# Side-chain swaps in a nanobody against a contact-dependent growth inhibition immunity protein

The surface that the binder covers is formed by two helical segments, the loop between them and a stretch near the N-terminus. It belongs to a contact-dependent growth inhibition system immunity protein from Betaproteobacteria, and the binder is a 123-residue nanobody (VHH).

Target sequence: MTSQKLNALEQLLGSYFHQDWAEEFDSDKSAIQAIIESEPKEQLLAGAHEIDELLGSSLTSDELGEVLINKLGCYFDPATLGLTCEQWLKKVRQEFQHQH

Starting nanobody: QVQLQESGGGLVQAGGSLRLSCAASERTLDDYIFGWFRQAPGREREFLAQIIILLDFTYYAESVKDRTTISRDNAKNTVYLEMNNLNADDTGIYFCAARGPERRDYSGEYDYWGQGTQVTVSS

Predicted starting complex, target first:
Amino acid sequence: MTSQKLNALEQLLGSYFHQDWAEEFDSDKSAIQAIIESEPKEQLLAGAHEIDELLGSSLTSDELGEVLINKLGCYFDPATLGLTCEQWLKKVRQEFQHQH
Amino acid sequence: QVQLQESGGGLVQAGGSLRLSCAASERTLDDYIFGWFRQAPGREREFLAQIIILLDFTYYAESVKDRTTISRDNAKNTVYLEMNNLNADDTGIYFCAARGPERRDYSGEYDYWGQGTQVTVSS
């Protein structure tokens, strides 16, 4: 079992975008803000690097969606904003790299 | 460019299991997505299972997911397919396929294919 791959991203997204995330957060942006405010910068940068690995892969949009839910535990669906998983992940990466 | 070689096919009793191997020519599998397909005579090629090596993430066709396992051994540069509880409908040629990191068109197409290995399930 390859437990170290995407570990930072799994902890960041899975902990906040859990199955009932919408009961806790009003939007994906508020959940992302909570991540940025609560998690160490080192972890955020590790997550951003892991997003780069996902975006550099040959995954289809449907496969990225499966990874979000079933590997990362991320229950936010980017399609609710009219975004592909790739587009949403690019926004998340930018937020994790933002100086705070 | 990867070359793929399947092995482990042959005659299997109904109710039995198969374990197929796909040896890859590359020294590292990490950047590849591997799939297993099969084709019965006169039928279209059917997707069975996929593994995203970097993530150790597997995906299965719904029709076979309850009895099928895809796995890998990075040290041997080999991907495996195990399928249990075989029946006559499982007879066909089984293909290993791979998608490399260079494919960015979101098609999901596999660029590299083995020659296939025959599996025949006796009733």

All structures and binding outcomes here are computed predictions, not measurements. Residues are numbered sequentially along each chain, without an antibody numbering scheme. Each step makes one or more swaps in the baseline, the best binder so far, and is compared with it.

## Step 1: L55A

L55A shortens a CDR2 leucine whose contacts are unknown, since the starting design cannot be placed reliably on the target. The binder bearing L55A is predicted to engage the target more tightly than the baseline does. A55 rests against target V67, and its backbone hydrogen-bonds to target K71. Leucine's shape may suit this spot poorly. The swap is kept.

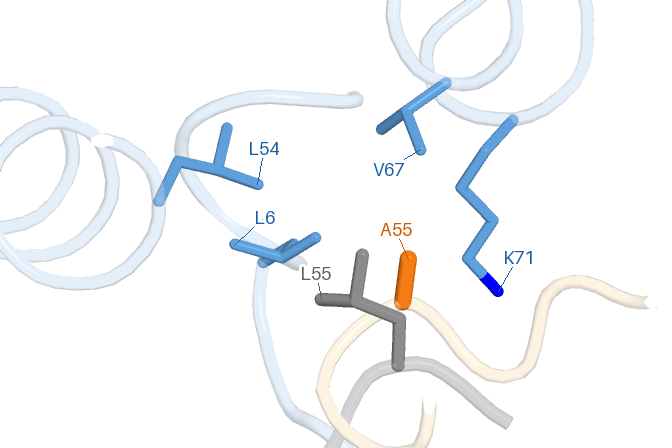
L55A beside target L6, L54, V67 and K71, with the old side chain in gray, the new one in orange and target residues in blue. The close-ups each come from a single predicted structure, whose polar contacts are dashed; the description keeps to bonds found in a majority of the models.

## Step 2: Y106N

Y106N replaces a CDR3 tyrosine that grazes target L59, T60 and E86. Once it is made, the modelled interaction is strengthened. N106 lies in similarly light contact with target L59, T60 and S61, so the contacts do not explain the gain. The swap carries forward.

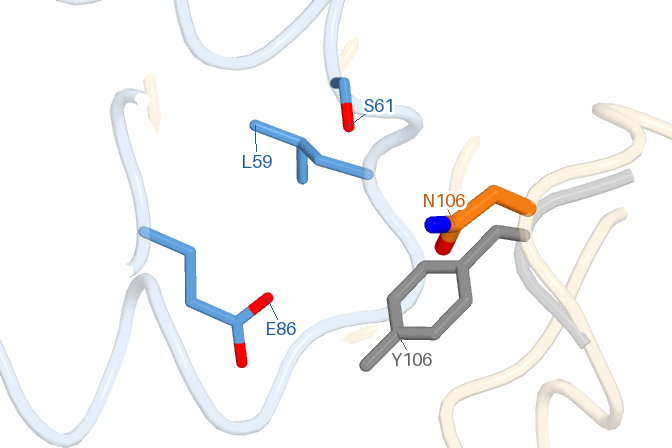
Y106N with target L59, S61 and E86.

## Step 3: D30Y, D56H and G100A

Binder D30 forms a salt bridge with target K5, D56 brushes target K71, and the G100 backbone hydrogen-bonds to target S58. For D30Y, D56H and G100A together, the computed change in binding is a large decrease. No reliable complex emerges. Removing acids near lysines, or crowding the glycine position, could each be responsible. The baseline stands.

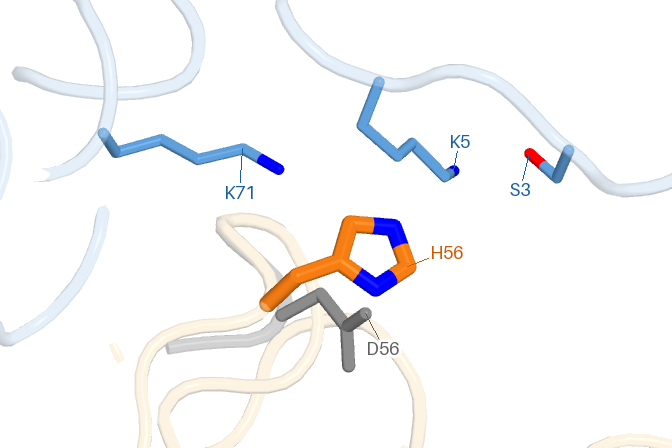
D56H, overlaid on the earlier design's pose, with target S3, K5 and K71.

## Step 4: I33F, D56P and F57M

Binder I33 lies against target L59, D56 skims target K71, and F57 rests on target E66 and N70. Combining I33F, D56P and F57M yields a binder expected to grip far less firmly than the baseline. Its placement is uncertain. Added bulk at 33, a constrained backbone at 56 and the lost ring at 57 are all plausible causes. None is kept.

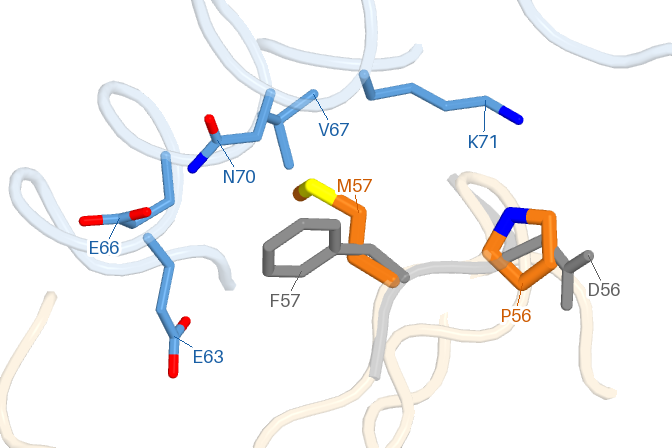
F57M and D56P, overlaid on the earlier design's pose, with target E63, E66, V67, N70 and K71.

## Step 5: F57L, R99S and P101S

Binder F57 sits on target E66 and N70, while P101 grazes target G56 and S58. Binder R99 leans on target S58, hydrogen-bonds to its backbone and forms a salt bridge with target E63. The predicted affinity of this triple variant comes out far behind the baseline. It has no dependable pose, perhaps because the ring and the charge pair disappear together. The swaps are dropped.

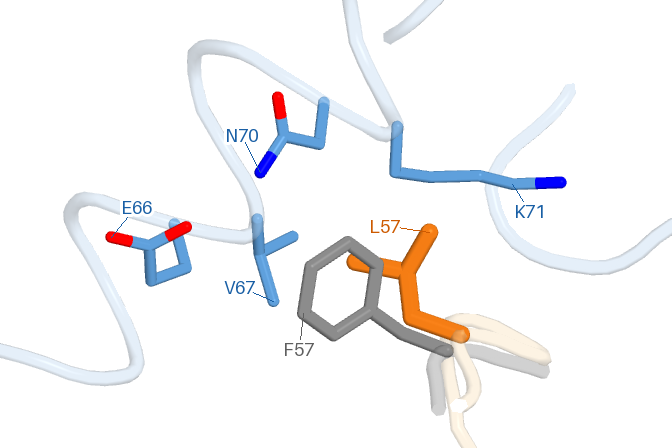
F57L with target E66, V67, N70 and K71.

## Step 6: L54R, A55F and P101I

Binder L54 contacts target E53 and L54, A55 contacts target V67, and P101 only skims target G56 and S58. The binder bearing L54R, A55F and P101I is predicted to engage the target far more tightly than the baseline does.

The pose shifts. F55 nestles among target L6, E53, L54, S57 and L59, while R54 merely brushes target K5. I101 lies against target S57 and makes backbone hydrogen bonds with target S58. Binder I53 gains a backbone hydrogen bond to target K5, and binder D56 leans on that lysine and forms a salt bridge with target K71. Binder I33, I52 and R99 lose their packing against target L59, E63 and S58, respectively.

An aromatic ring filling a leucine-rich patch probably contributes, although this step cannot separate the swaps. All three enter the baseline.

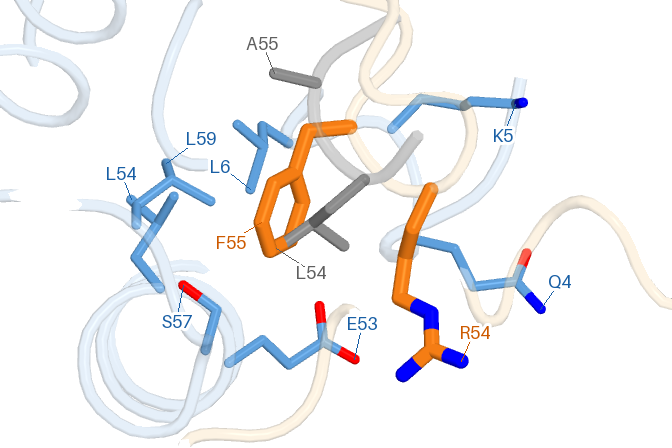
A55F and L54R with target Q4, K5, L6, E53, L54, S57 and L59.

## Step 7: F55V

F55V removes the ring lying among target L6, E53, L54, S57 and L59. Once it is made, the predicted interaction is severely undermined. The binder no longer docks convincingly, probably because valine is too short to span the patch. This single swap isolates the importance of F55, which stays.

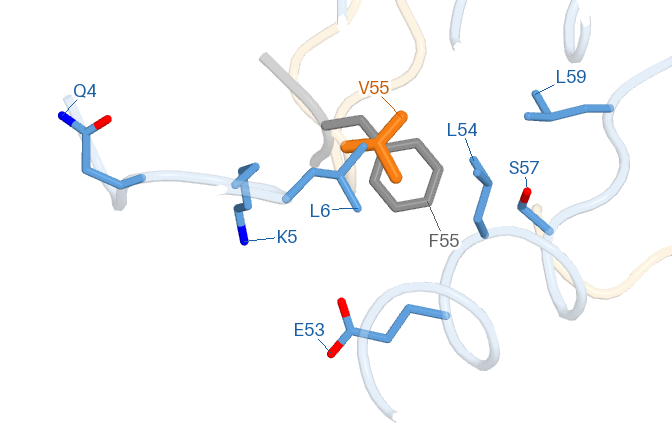
F55V with target Q4, K5, L6, E53, L54, S57 and L59.

## Step 8: R104D

R104D reverses the charge of a CDR3 residue with no persistent target contact. Computed binding shows essentially no change. The aspartate also makes no lasting contact, which likely explains the tolerance. The baseline retains R104.

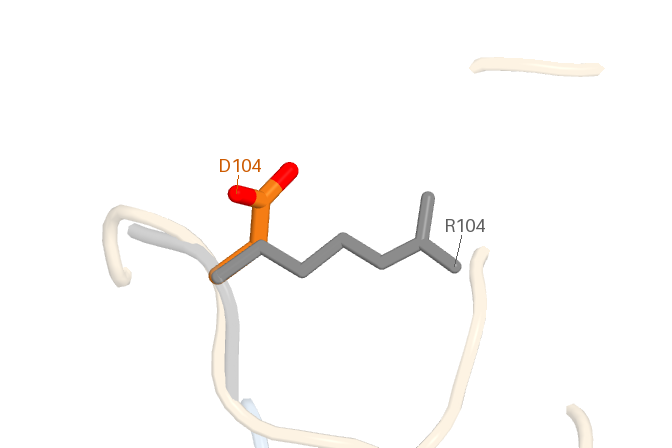
R104D, with no target residue near enough to draw.

## Step 9: D111H

D111H replaces a CDR3 acid that has no regular partner on the target. It yields a binder expected to grip about as firmly as the baseline. H111 finds no partner either, suggesting a position outside the interface. The swap is not adopted.

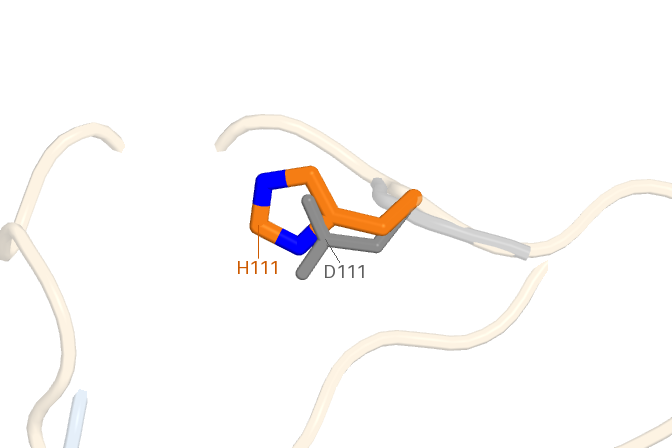
D111H, with no target residue within drawing range.

## Step 10: D30E, E102R and R104D

In the current pose, binder D30 and R104 lack stable contacts, and E102 grazes target G56, S57 and S58. The modelled affinity of the triple variant comes out roughly even with the baseline. R102 grazes the same residues, and E30 and D104 remain unengaged, so the new side chains apparently add little. The baseline is unchanged.

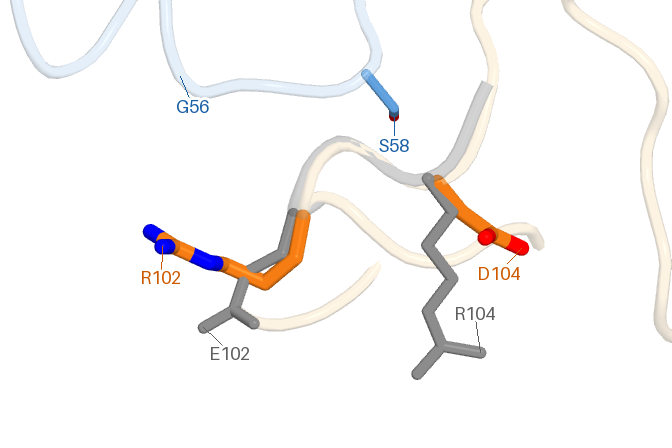
E102R and R104D with target G56 and S58.

## Step 11: F55L, T58G and I101S

Binder F55 fills the leucine-rich patch, T58 has no lasting contact, and I101 rests on target S57 while hydrogen-bonding to target S58. The binder bearing F55L, T58G and I101S is predicted to engage the target far less tightly than the baseline does.

Binder L55 retains only target L6 from the patch and adds a backbone hydrogen bond to target K71. S101 keeps the backbone bonds but loses the packing. The links from binder I53 and D56 to the target lysines also vanish. Poorer filling of the patch is a likely cause, consistent with F55V, though the other swaps may contribute. All are discarded.

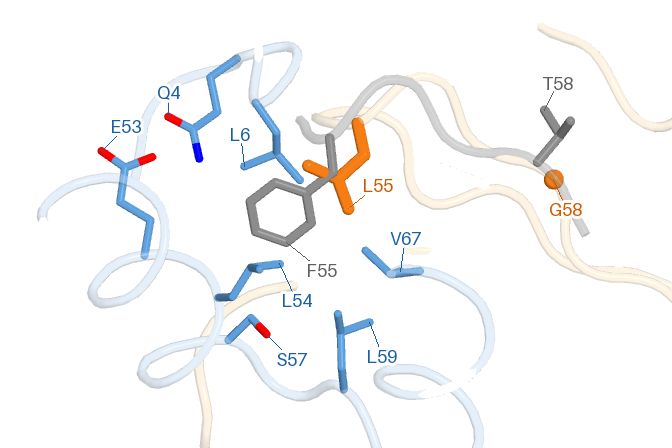
F55L and T58G with target Q4, L6, E53, L54, S57, L59 and V67.

## Step 12: F55V, Y59S and R103S

Binder F55 occupies its patch, Y59 lies against target E66, and R103 hydrogen-bonds to the backbone of target L55 and G56. Once F55V, Y59S and R103S are made, the computed interaction is greatly weakened. No trustworthy pose remains. F55V alone has the same effect, so little can be inferred about its companions. The baseline stands.

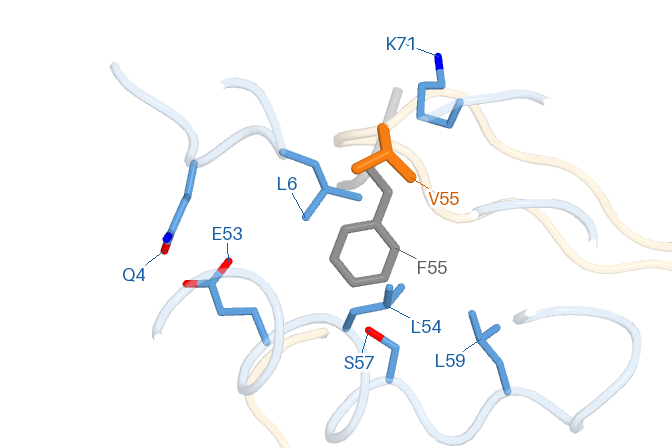
F55V with target Q4, L6, E53, L54, S57, L59 and K71.

## Step 13: I33W

I33W enlarges a CDR1 residue in light contact with target S58 and L59. The predicted change in binding is a steep decrease. The variant cannot be placed with confidence, possibly because tryptophan crowds the target loop. That reading also fits the variant containing I33F. I33 stays.

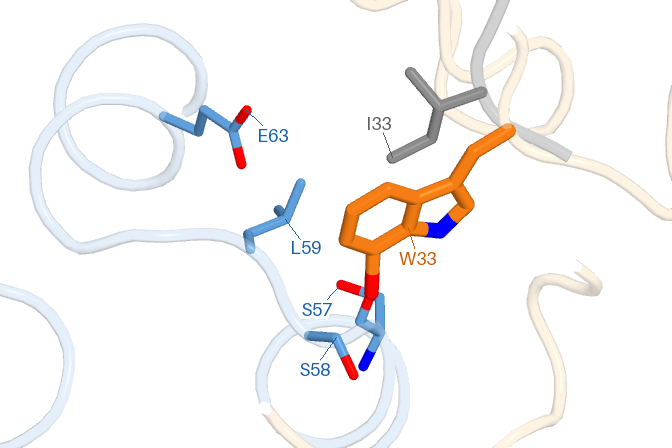
I33W with target S57, S58, L59 and E63.

## Step 14: I101L, E102R and R103S

Binder I101 contacts target S57 and S58, E102 skims target G56 through S58, and R103 bonds to the backbone of target L55 and G56. Making I101L, E102R and R103S yields a binder modelled to grip about as firmly as the baseline.

L101 preserves the isoleucine's contacts, R102 brushes target G56, and S103 pairs backbone to backbone with target S58. Binder I53 loses its bond to target K5. This stretch of CDR3 may tolerate change because it relies largely on main-chain atoms. The swaps are not retained.

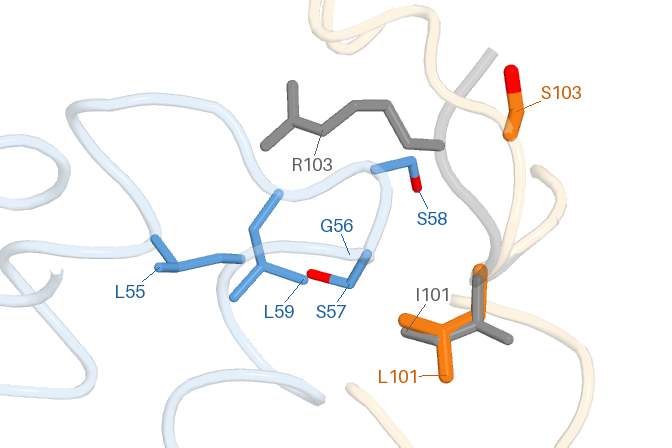
I101L and R103S with target L55, G56, S57, S58 and L59.

## Step 15: D30E, I53P and E102R

Binder D30 has no stable partner, the I53 backbone hydrogen-bonds to target K5, and E102 grazes target G56 through S58. The predicted affinity of this variant comes out ahead of the baseline.

E30 forms a salt bridge with target K5, which P53 only brushes, and R102 skims target G56 and S58. Binder D56 loses its salt bridge with target K71. Since D30E and E102R bring no gain in step 10, proline may shape CDR2 in a way that helps the longer acid reach the lysine, but I53P is not tested alone. All three carry forward.

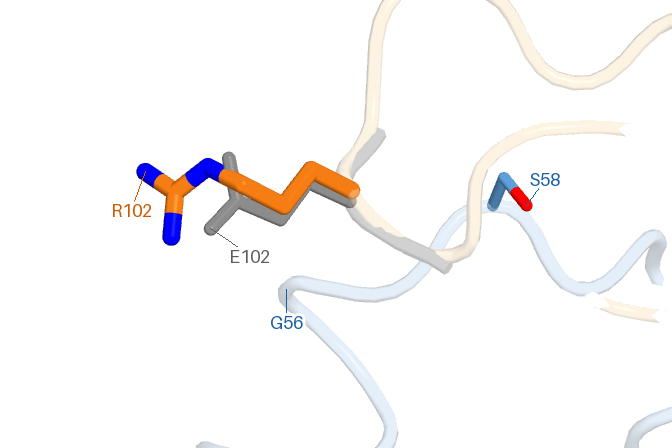
E102R with target G56 and S58.

## Step 16: R99Y

R99Y replaces the CDR3 arginine that hydrogen-bonds to the backbone of target S58 and forms a salt bridge with target E63. Once it is made, the modelled interaction is sharply undermined. Y99 offers only a hydrogen bond to target E63, and binder R103 loses its bond to the backbone of target L55. A neutral side chain apparently cannot replace the charge pair, in keeping with the variant containing R99S. R99 stays.

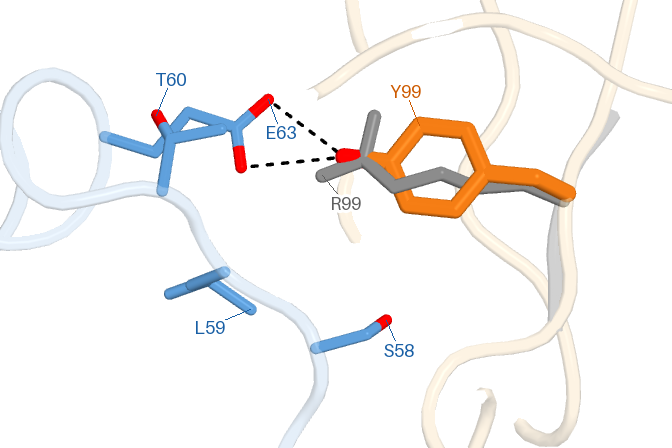
R99Y with target S58, L59, T60 and E63.

## Step 17: Y59G, R103S and R104D

Binder Y59 rests on target E66, R103 bonds to the backbone of target L55 and G56, and R104 is unengaged. For Y59G, R103S and R104D together, computed binding increases.

G59 just reaches target E66, S103 grazes target S57 and S58, and D104 remains unengaged. Binder Q50 now presses against target E63. Trimming bulky side chains may let the binder settle, but the contacts explain the gain only partly, and no single swap can be credited. All three are kept.

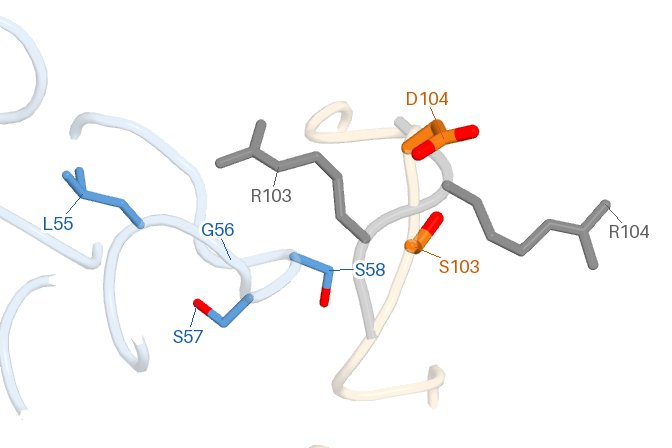
R103S and R104D with target L55, G56, S57 and S58.

## The resulting design

The design from step 17 is the best overall, with a confidently modelled interface and far better predicted binding than the start. It carries D30E, I53P, L54R, L55F, Y59G, P101I, E102R, R103S, R104D and Y106N.

Final nanobody: QVQLQESGGGLVQAGGSLRLSCAASERTLEDYIFGWFRQAPGREREFLAQIIPRFDFTGYAESVKDRTTISRDNAKNTVYLEMNNLNADDTGIYFCAARGIRSDDNSGEYDYWGQGTQVTVSS

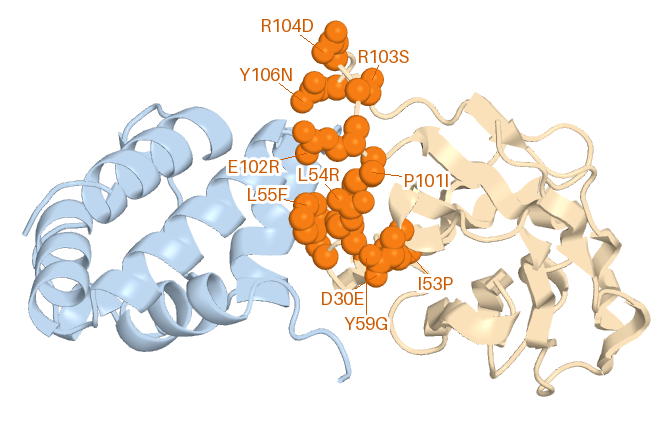
The final complex, with the target in pale blue, the binder in pale orange and side chains that differ from the start as orange spheres.

## What the target wants from a binder

In CDR2, the predictions favor phenylalanine at binder position 55, filling the patch around target L6, L54 and L59. In the final model, binder F57 covers target E66, V67, N70 and K71, with I52 on target L59 and Q50 hydrogen-bonded to target E63.

They also favor complementary charges, most clearly binder R99 opposite target E63. Binder E30 pairs with target K5, and the salt bridge from binder D56 to target K71 is present again in the final model.

CDR3 follows the target loop through hydrogen bonds involving the backbone: binder R99, G100 and I101 to target S58, R102 to target G56, and N106 to target L59. Either isoleucine or leucine appears to suit binder position 101, whereas positions 102 to 104 and 111 tolerate the swaps tried.

The predictions disfavor valine, and probably leucine, in place of binder F55, a bulky aromatic at 33, and loss of the positive charge at 99. Replacing binder D56, F57 or G100 also looks risky, although that evidence comes only from combined swaps.